The binder covers a mostly looped stretch of an HTH arsR-type domain-containing protein from Actinomycetes, where acidic side chains lie beside hydrophobic ones, along with part of the neighboring strands.

Target sequence: MQTQTTPTAPQSQPQASSQPQASSQPQASGRSLEHPRREAIRLEDVLHALSDPMRMRVVRTLAEEEETCELSCSVFDLPVSKSTTTHHFRVLRECGVIHQIYRGTAKMNALRRADLDALFPGLLDSVLAAAALQEGRLGGDRG

Starting minibinder, 76 residues: GEEYTVVEIEGIRMPIFPIREEDGKYYTSVASVDPEYDFQAFMPLEADSLEELARKIRRAARRFRELLRRVAAAAQ

Modelled complex:
Amino acid sequence: MQTQTTPTAPQSQPQASSQPQASSQPQASGRSLEHPRREAIRLEDVLHALSDPMRMRVVRTLAEEEETCELSCSVFDLPVSKSTTTHHFRVLRECGVIHQIYRGTAKMNALRRADLDALFPGLLDSVLAAAALQEGRLGGDRG
Amino acid sequence: GEEYTVVEIEGIRMPIFPIREEDGKYYTSVASVDPEYDFQAFMPLEADSLEELARKIRRAARRFRELLRRVAAAAQ
Repeated sequence: MQTQTTPTAPQSQPQASSQPQASSQPQASGRSLEHPRREAIRLEDVLHALSDPMRMRVVRTLAEEEETCELSCSVFDLPVSKSTTTHHFRVLRECGVIHQIYRGTAKMNALRRADLDALFPGLLDSVLAAAALQEGRLGGDRG
Repeated sequence: GEEYTVVEIEGIRMPIFPIREEDGKYYTSVASVDPEYDFQAFMPLEADSLEELARKIRRAARRFRELLRRVAAAAQ
């Protein structure tokens, strides 16, 4: 018997799973945000979340990074009001597309790719590929 | 939170967290910060050797630089 971690002590980063973050990472600020469990994510909610050009821009940006990469809301610089920006991130979070966490004063965002791929195989990649083709055809941010 | 050291690498300021070794693997996290030291990007890293970890850290720095450049260009 040991400190009862399956990766054993000390804090490894087996975070492809649901394991806590390794101790070499900043701790969450103690504020928590509600997210649907994997099993509660609905297809129609995911499709709704992805149907807006601002939200698609967020998702495409996150998808270009390593799966474990987190980006603060400020990085996205969406061309809309602050309240509209907050609304878009809430939609993405509540529909199960992104995971949000506070790290210090920064609200960080990561794509829930593992969850979405498990529930809807091929969906995210197909949507992202279609968005890229559309951008090549239409030149971007109007849809 | 846990302390980190800020290094300048690839033209960005990068927090690098203490490296941990467990079962022959090495772990850290890296970030980029704005002028007020709020995180803009954050990435946990792991490797089978310190040499590999160092390569991953440099790659992450280049990636963060490219990301921030694209974001800045899009804001024009």

All structures and binding effects here are computed predictions, not measurements.

At the start, the binder's fifth strand pairs backbone to backbone with the target, Gln40 with target Ser72 and Phe42 with target Glu70. The binder's helix rests Leu67 on target Leu71 and Val71 on target Val75. Residues belong to the binder unless marked as the target's. Each mutant is made from the running best, initially this design.

## Mutant 1

From what the model says, Phe64Met with Leu67Phe likely diminishes binding greatly. On the helix, position 64 loses its light touch on target Cys69, while Phe67 still meets target Leu71. The binder shifts, perhaps to fit the reshaped helix face.

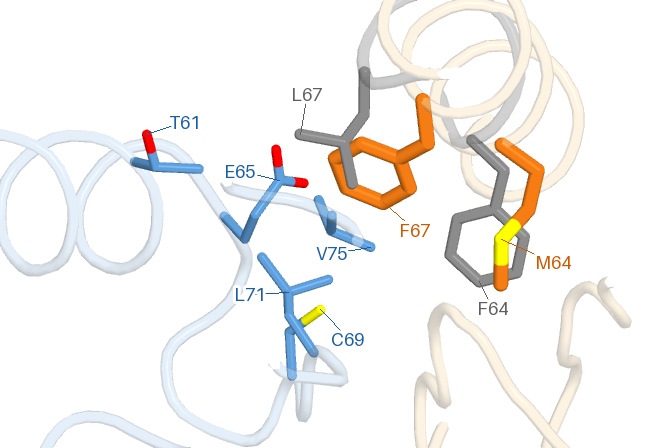
Leu67Phe and Phe64Met, with old side chains gray, new ones orange, and target residues including Cys69 and Leu71 blue. The close-ups each come from a single predicted structure, whose polar contacts are dashed; the discussion ignores those that don't recur across predictions.

## Mutant 2

One would expect the Gln40His, Met43Ala, Pro44Glu mutant to bind far more weakly than the running best. His40 keeps the strand pairing but leaves target Val75, and Ala43 hardly reaches target Cys69. Glu44 forms a salt bridge with target Arg103 but approaches the like-charged target Glu70. Lost packing may contribute.

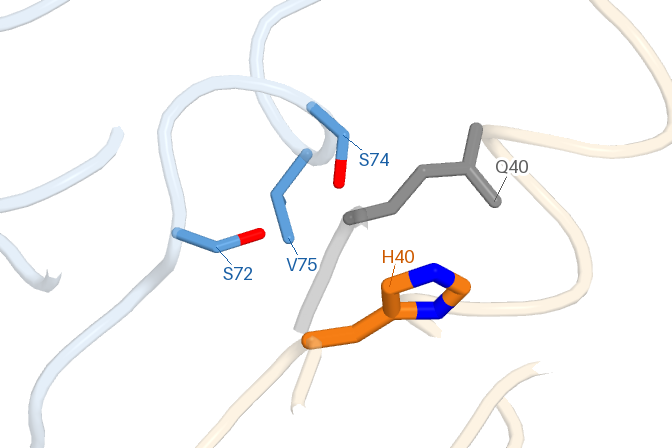
Gln40His beside target Ser72, Ser74 and Val75.

## Mutant 3

Swapping in Glu2Tyr and Gln40Phe is predicted to leave a weaker binder. Loop residue Tyr2 gains a hydrogen bond to target Gly104, and Phe40 keeps glutamine's contacts. The binder moves, but the contacts do not explain the loss.

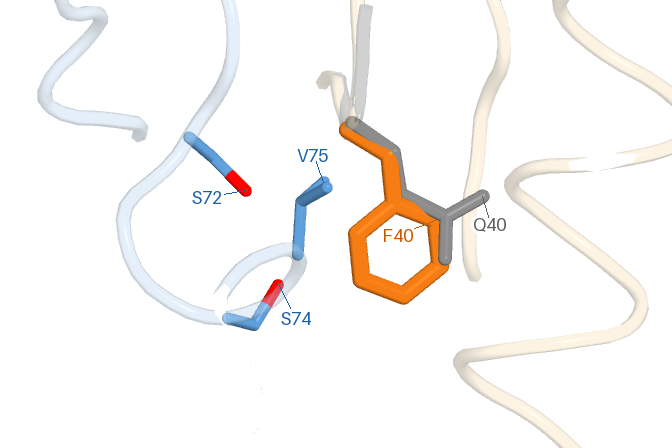
Gln40Phe beside target Ser72, Ser74 and Val75.

## Mutant 4

Following Phe17Leu, Met43Ile and Arg70Lys, the modelled complex is much less stable. Position 17 stays off the target, and Ile43 still lies against target Cys69. Lys70 loses arginine's salt bridge to target Glu64, a plausible cost of its shorter reach, though this change is not isolated.

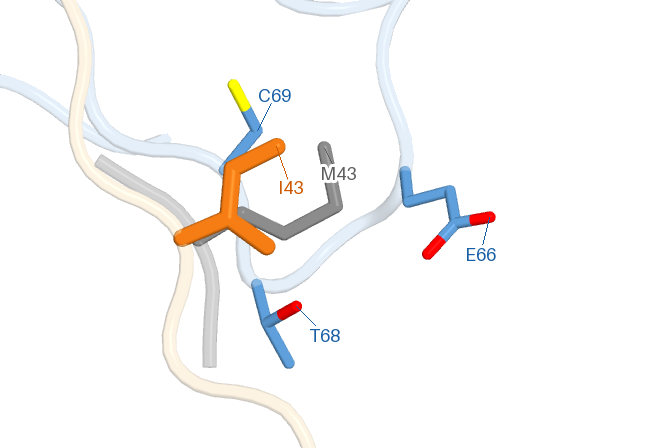
Met43Ile near target Glu66, Thr68 and Cys69.

## Mutant 5

With Ser29Met and Glu46Asn in place, the binder is predicted to underperform the running best. Met29, on the fourth strand, newly reaches target Pro10, while position 46 makes no lasting contact. In the shifted pose, Asp38 loses target Thr105 and Phe39 loses target Met108, which may outweigh the gain.

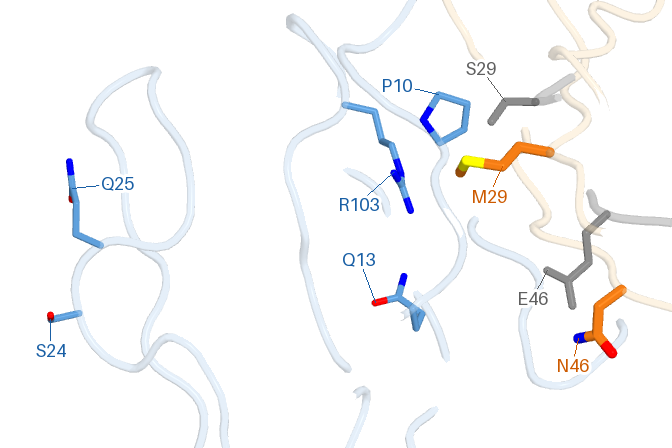
Ser29Met and Glu46Asn with target Pro10, Gln25 and Arg103.

## Mutant 6

Ser29Arg, Phe39Tyr and Met43Tyr are flagged as probably binding far more loosely in the model. Arg29 brings positive charge near target Arg103, and Tyr39 gives up phenylalanine's packing against target Arg103 and Met108. Either could outweigh the new hydrogen bond from Tyr43 to target Glu65.

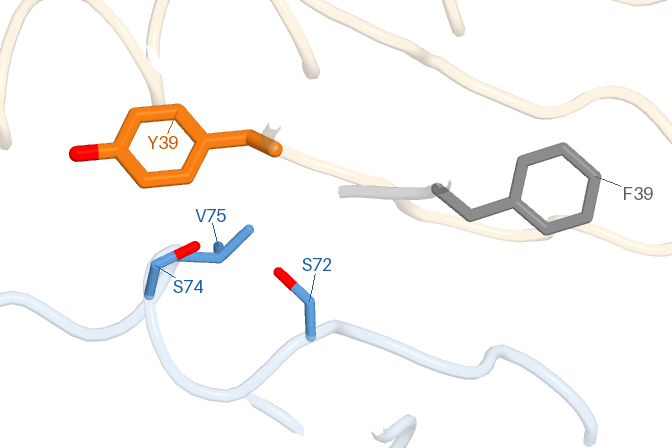
Phe39Tyr near target Ser72 and Val75, with the old binder overlaid on the new pose.

## Mutant 7

The model suggests that Glu21Asp, Phe39Met and Leu68Glu together diminish binding. Met39 retains the old packing, and position 21 remains out of contact. Glu68 loses leucine's slight contact with target Val75, and a charge may sit poorly beside that hydrophobic patch.

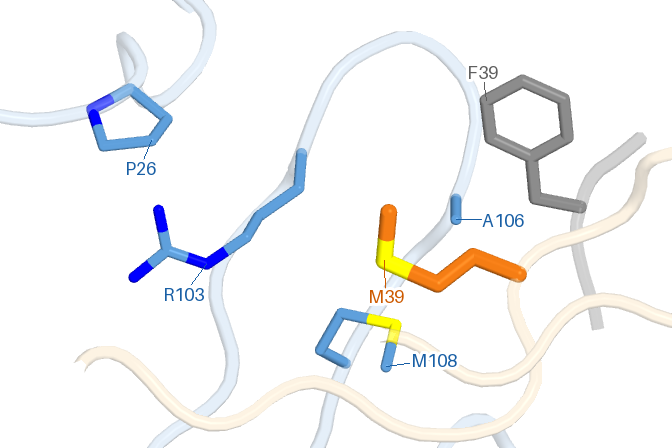
Phe39Met among target Arg103, Ala106 and Met108.

## Mutant 8

One would expect the Phe42Met, Glu46Lys mutant to bind about as tightly as the running best. Met42 stops packing against target Glu70 but keeps the backbone bond to it and the contact with target Arg103, so the ring seems dispensable. Position 46 stays unengaged.

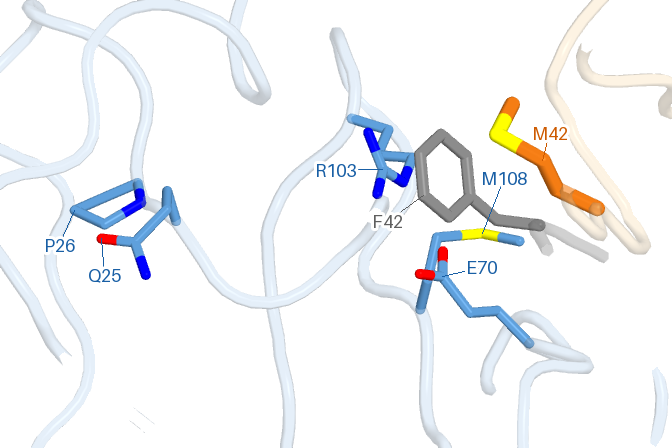
Phe42Met with target Glu70, Arg103 and Met108.

## Mutant 9

Introducing Ala41Tyr, Glu46Asp and Phe64Leu is expected to leave a much weaker binder. Tyr41 presses on target Cys69 and Leu71, where alanine only grazed the surface. Position 64 loses target Cys69 and Val71 loses target Val75, suggesting that the bulky ring displaces the helix.

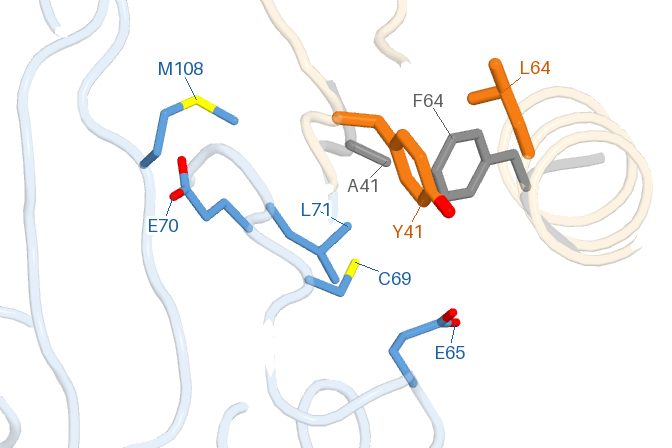
Ala41Tyr and Phe64Leu around target Cys69, Glu70 and Leu71.

## Mutant 10

Following Glu46His and Ala75Ser, the computed complex is about equally stable. His46 finds no partner, and Ser75, at the helix's end, drops alanine's contact with target Asp77, which therefore appears to matter little.

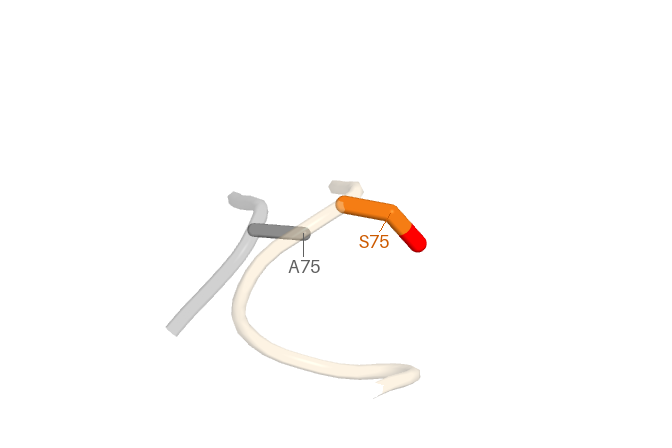
Ala75Ser, with the old binder overlaid on the new pose and no target residue close enough to draw.

## Mutant 11

With Glu22His and Phe39Arg in place, the binder falls far below the running best in predicted binding. Position 22 remains off the interface. Arg39 leaves target Arg103 and Met108 for target Ser74, possibly because the two arginines repel.

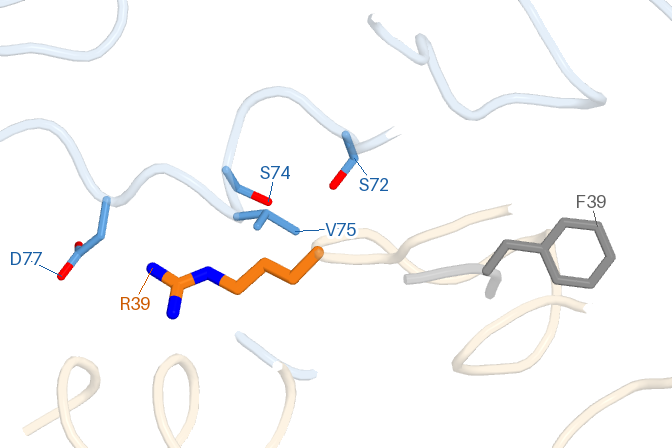
Phe39Arg near target Ser74 and Asp77, with the old binder overlaid on the new pose.

## Mutant 12

Phe17Tyr with Gln40Leu is probably indistinguishable from the running best in modelled affinity. Tyr17 just brushes target Gln11. Leu40 preserves the packing against target Val75 and the backbone bond to target Ser72, which needs no particular side chain.

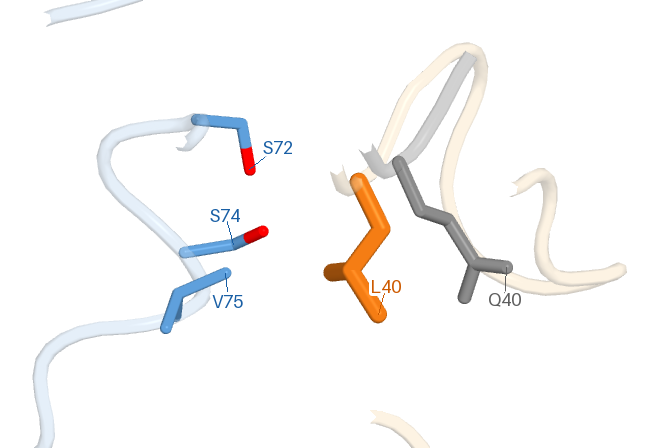
Gln40Leu beside target Ser72 and Val75, with the old binder overlaid on the new pose.

## Mutant 13

According to the model, Phe17His, Arg20Pro and Tyr27Arg likely diminish binding. None of these positions holds the target before or after, so direct contacts offer no explanation. Proline, lacking a backbone NH, may disturb the binder's third strand.

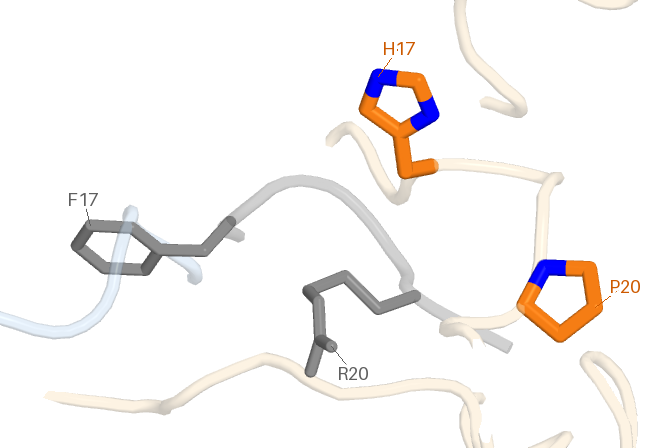
Arg20Pro and Phe17His, with the old binder overlaid on the new pose and no target residue in range.

## Mutant 14

The Ser29Asn, Gln40Tyr, Phe42Tyr mutant would be expected to bind about as tightly as the running best, still the starting design. Both tyrosines preserve their predecessors' backbone bonds and packing, and Asn29 adds no contact.

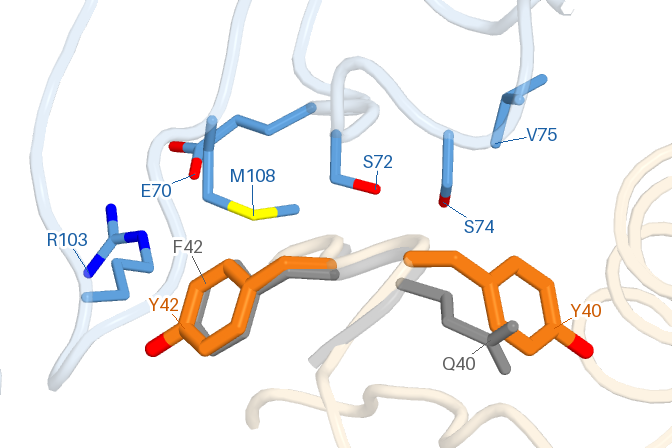
Phe42Tyr and Gln40Tyr with target Glu70, Ser72 and Arg103, the old binder overlaid on the new pose.

## Mutant 15

Swapping in Pro15Tyr, Gln40His and Pro44Glu is predicted to make a stronger binder, and all three are carried forward. His40 trades target Val75 for packing against target Ser72, Ala106 and Met108. Glu44 adds a backbone hydrogen bond to target Thr68, while Tyr15 has no steady contact. Tyr37 and Asp38 gain backbone bonds to target Ser74, and Phe39 leaves target Arg103 and Met108.

The reseated strand may explain the gain. Mutant 2 shares His40 and Glu44, so the difference lies in adding Tyr15, keeping Met43, or both.

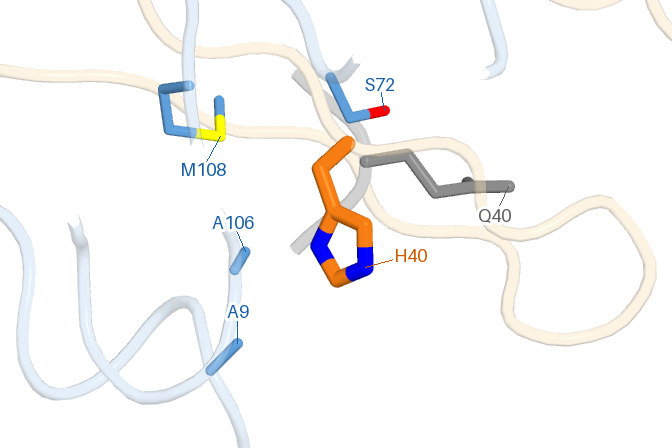
Gln40His with target Ser72, Ala106 and Met108, the old binder overlaid on the new pose.

## Mutant 16

Following Ala41Glu and Val71His, the complex is predicted to be far less stable than the new running best. The mutant cannot be placed reliably, so its contacts are unknown. In the running best, Ala41 lies near target Glu70 and Leu71, and Val71 meets target Val75, sites that plausibly disfavor larger, polar groups.

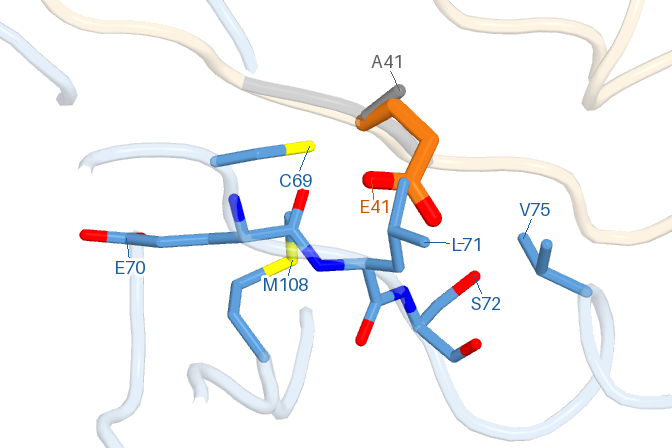
Ala41Glu near target Glu70, Leu71 and Met108, with the mutant laid onto the earlier pose.

## Mutant 17

With Val33Leu, Asp38Glu and Ala74Ser in place, the binder roughly matches the running best in the predictions, and the mutations are not kept. Leu33 makes no lasting contact, and Glu38 retains the backbone bonds to target Ser72 and Ser74. Ser74 exchanges packing on target Asp77 for a hydrogen bond.

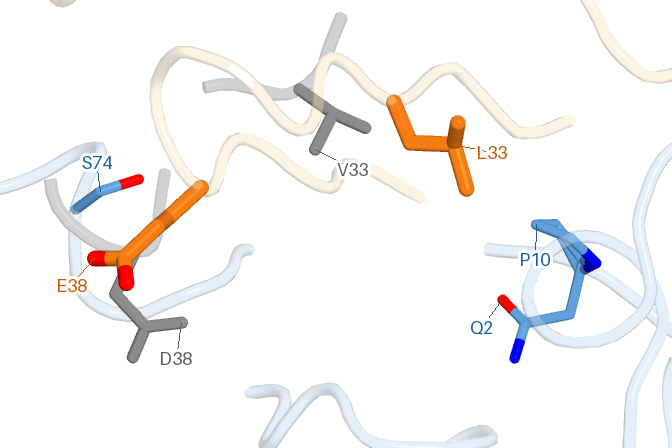
Asp38Glu and Val33Leu with target Gln2, Pro10 and Ser74.

## Mutant 18

The model flags Phe17Tyr with Glu36Lys as probably tighter than the running best, and both loop mutations are kept. Where phenylalanine had no steady contact, Tyr17 hydrogen-bonds to the backbone of target Pro10 and rests on target Ser12. Tyr17 brings no evident gain in mutant 12, so any benefit may depend on the new pose. Lys36 has no steady partner, but its charge reversal could also contribute.

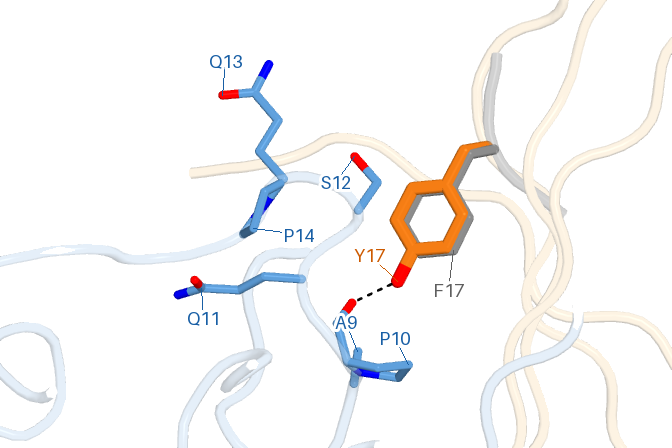
Phe17Tyr beside target Pro10, Gln11 and Ser12.

## What the target favors

Mutant 18 is the overall best, carrying Pro15Tyr, Phe17Tyr, Glu36Lys, Gln40His and Pro44Glu. It has a confidently modelled interface and far better predicted binding than the start.

Final sequence: GEEYTVVEIEGIRMYIYPIREEDGKYYTSVASVDPKYDFHAFMELEADSLEELARKIRRAARRFRELLRRVAAAAQ

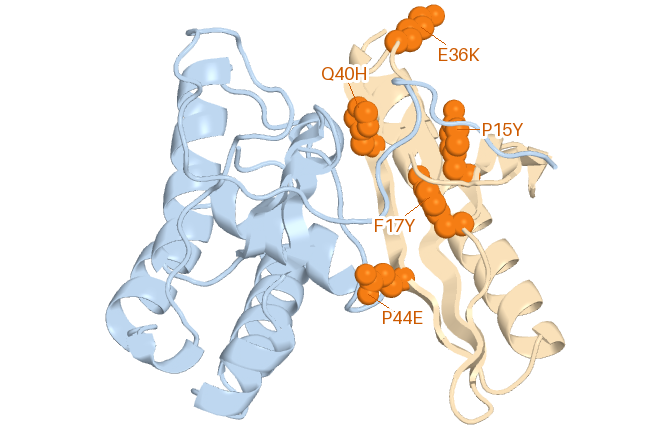
The final complex, with the target pale blue, the binder pale orange and side chains that differ from the start as orange spheres.

The predictions favor a strand paired with target Ser72 and Glu70 through binder positions 40 and 42. Both tolerate several side chains, with His40 and Phe42 in the best design. They also favor keeping phenylalanine at 39, small alanine at 41 and methionine at 43, although every replacement there comes with other mutations.

On the helix, the favored design sets aliphatic Leu67 and Val71 against target Leu71 and Val75, and pairs Arg59 and Arg63 with target Glu66 and Glu65. Tyr4, Tyr15 and Tyr17 extend the interface onto the target's N-terminal loop.

The predictions argue against bulk or charge at 41, arginine at 29 or 39, replacing Phe64, and polar groups on the helix's hydrophobic face. An added contact is not enough by itself: the bridge from Arg59 to target Glu66 also appears in several mutants predicted to bind more weakly.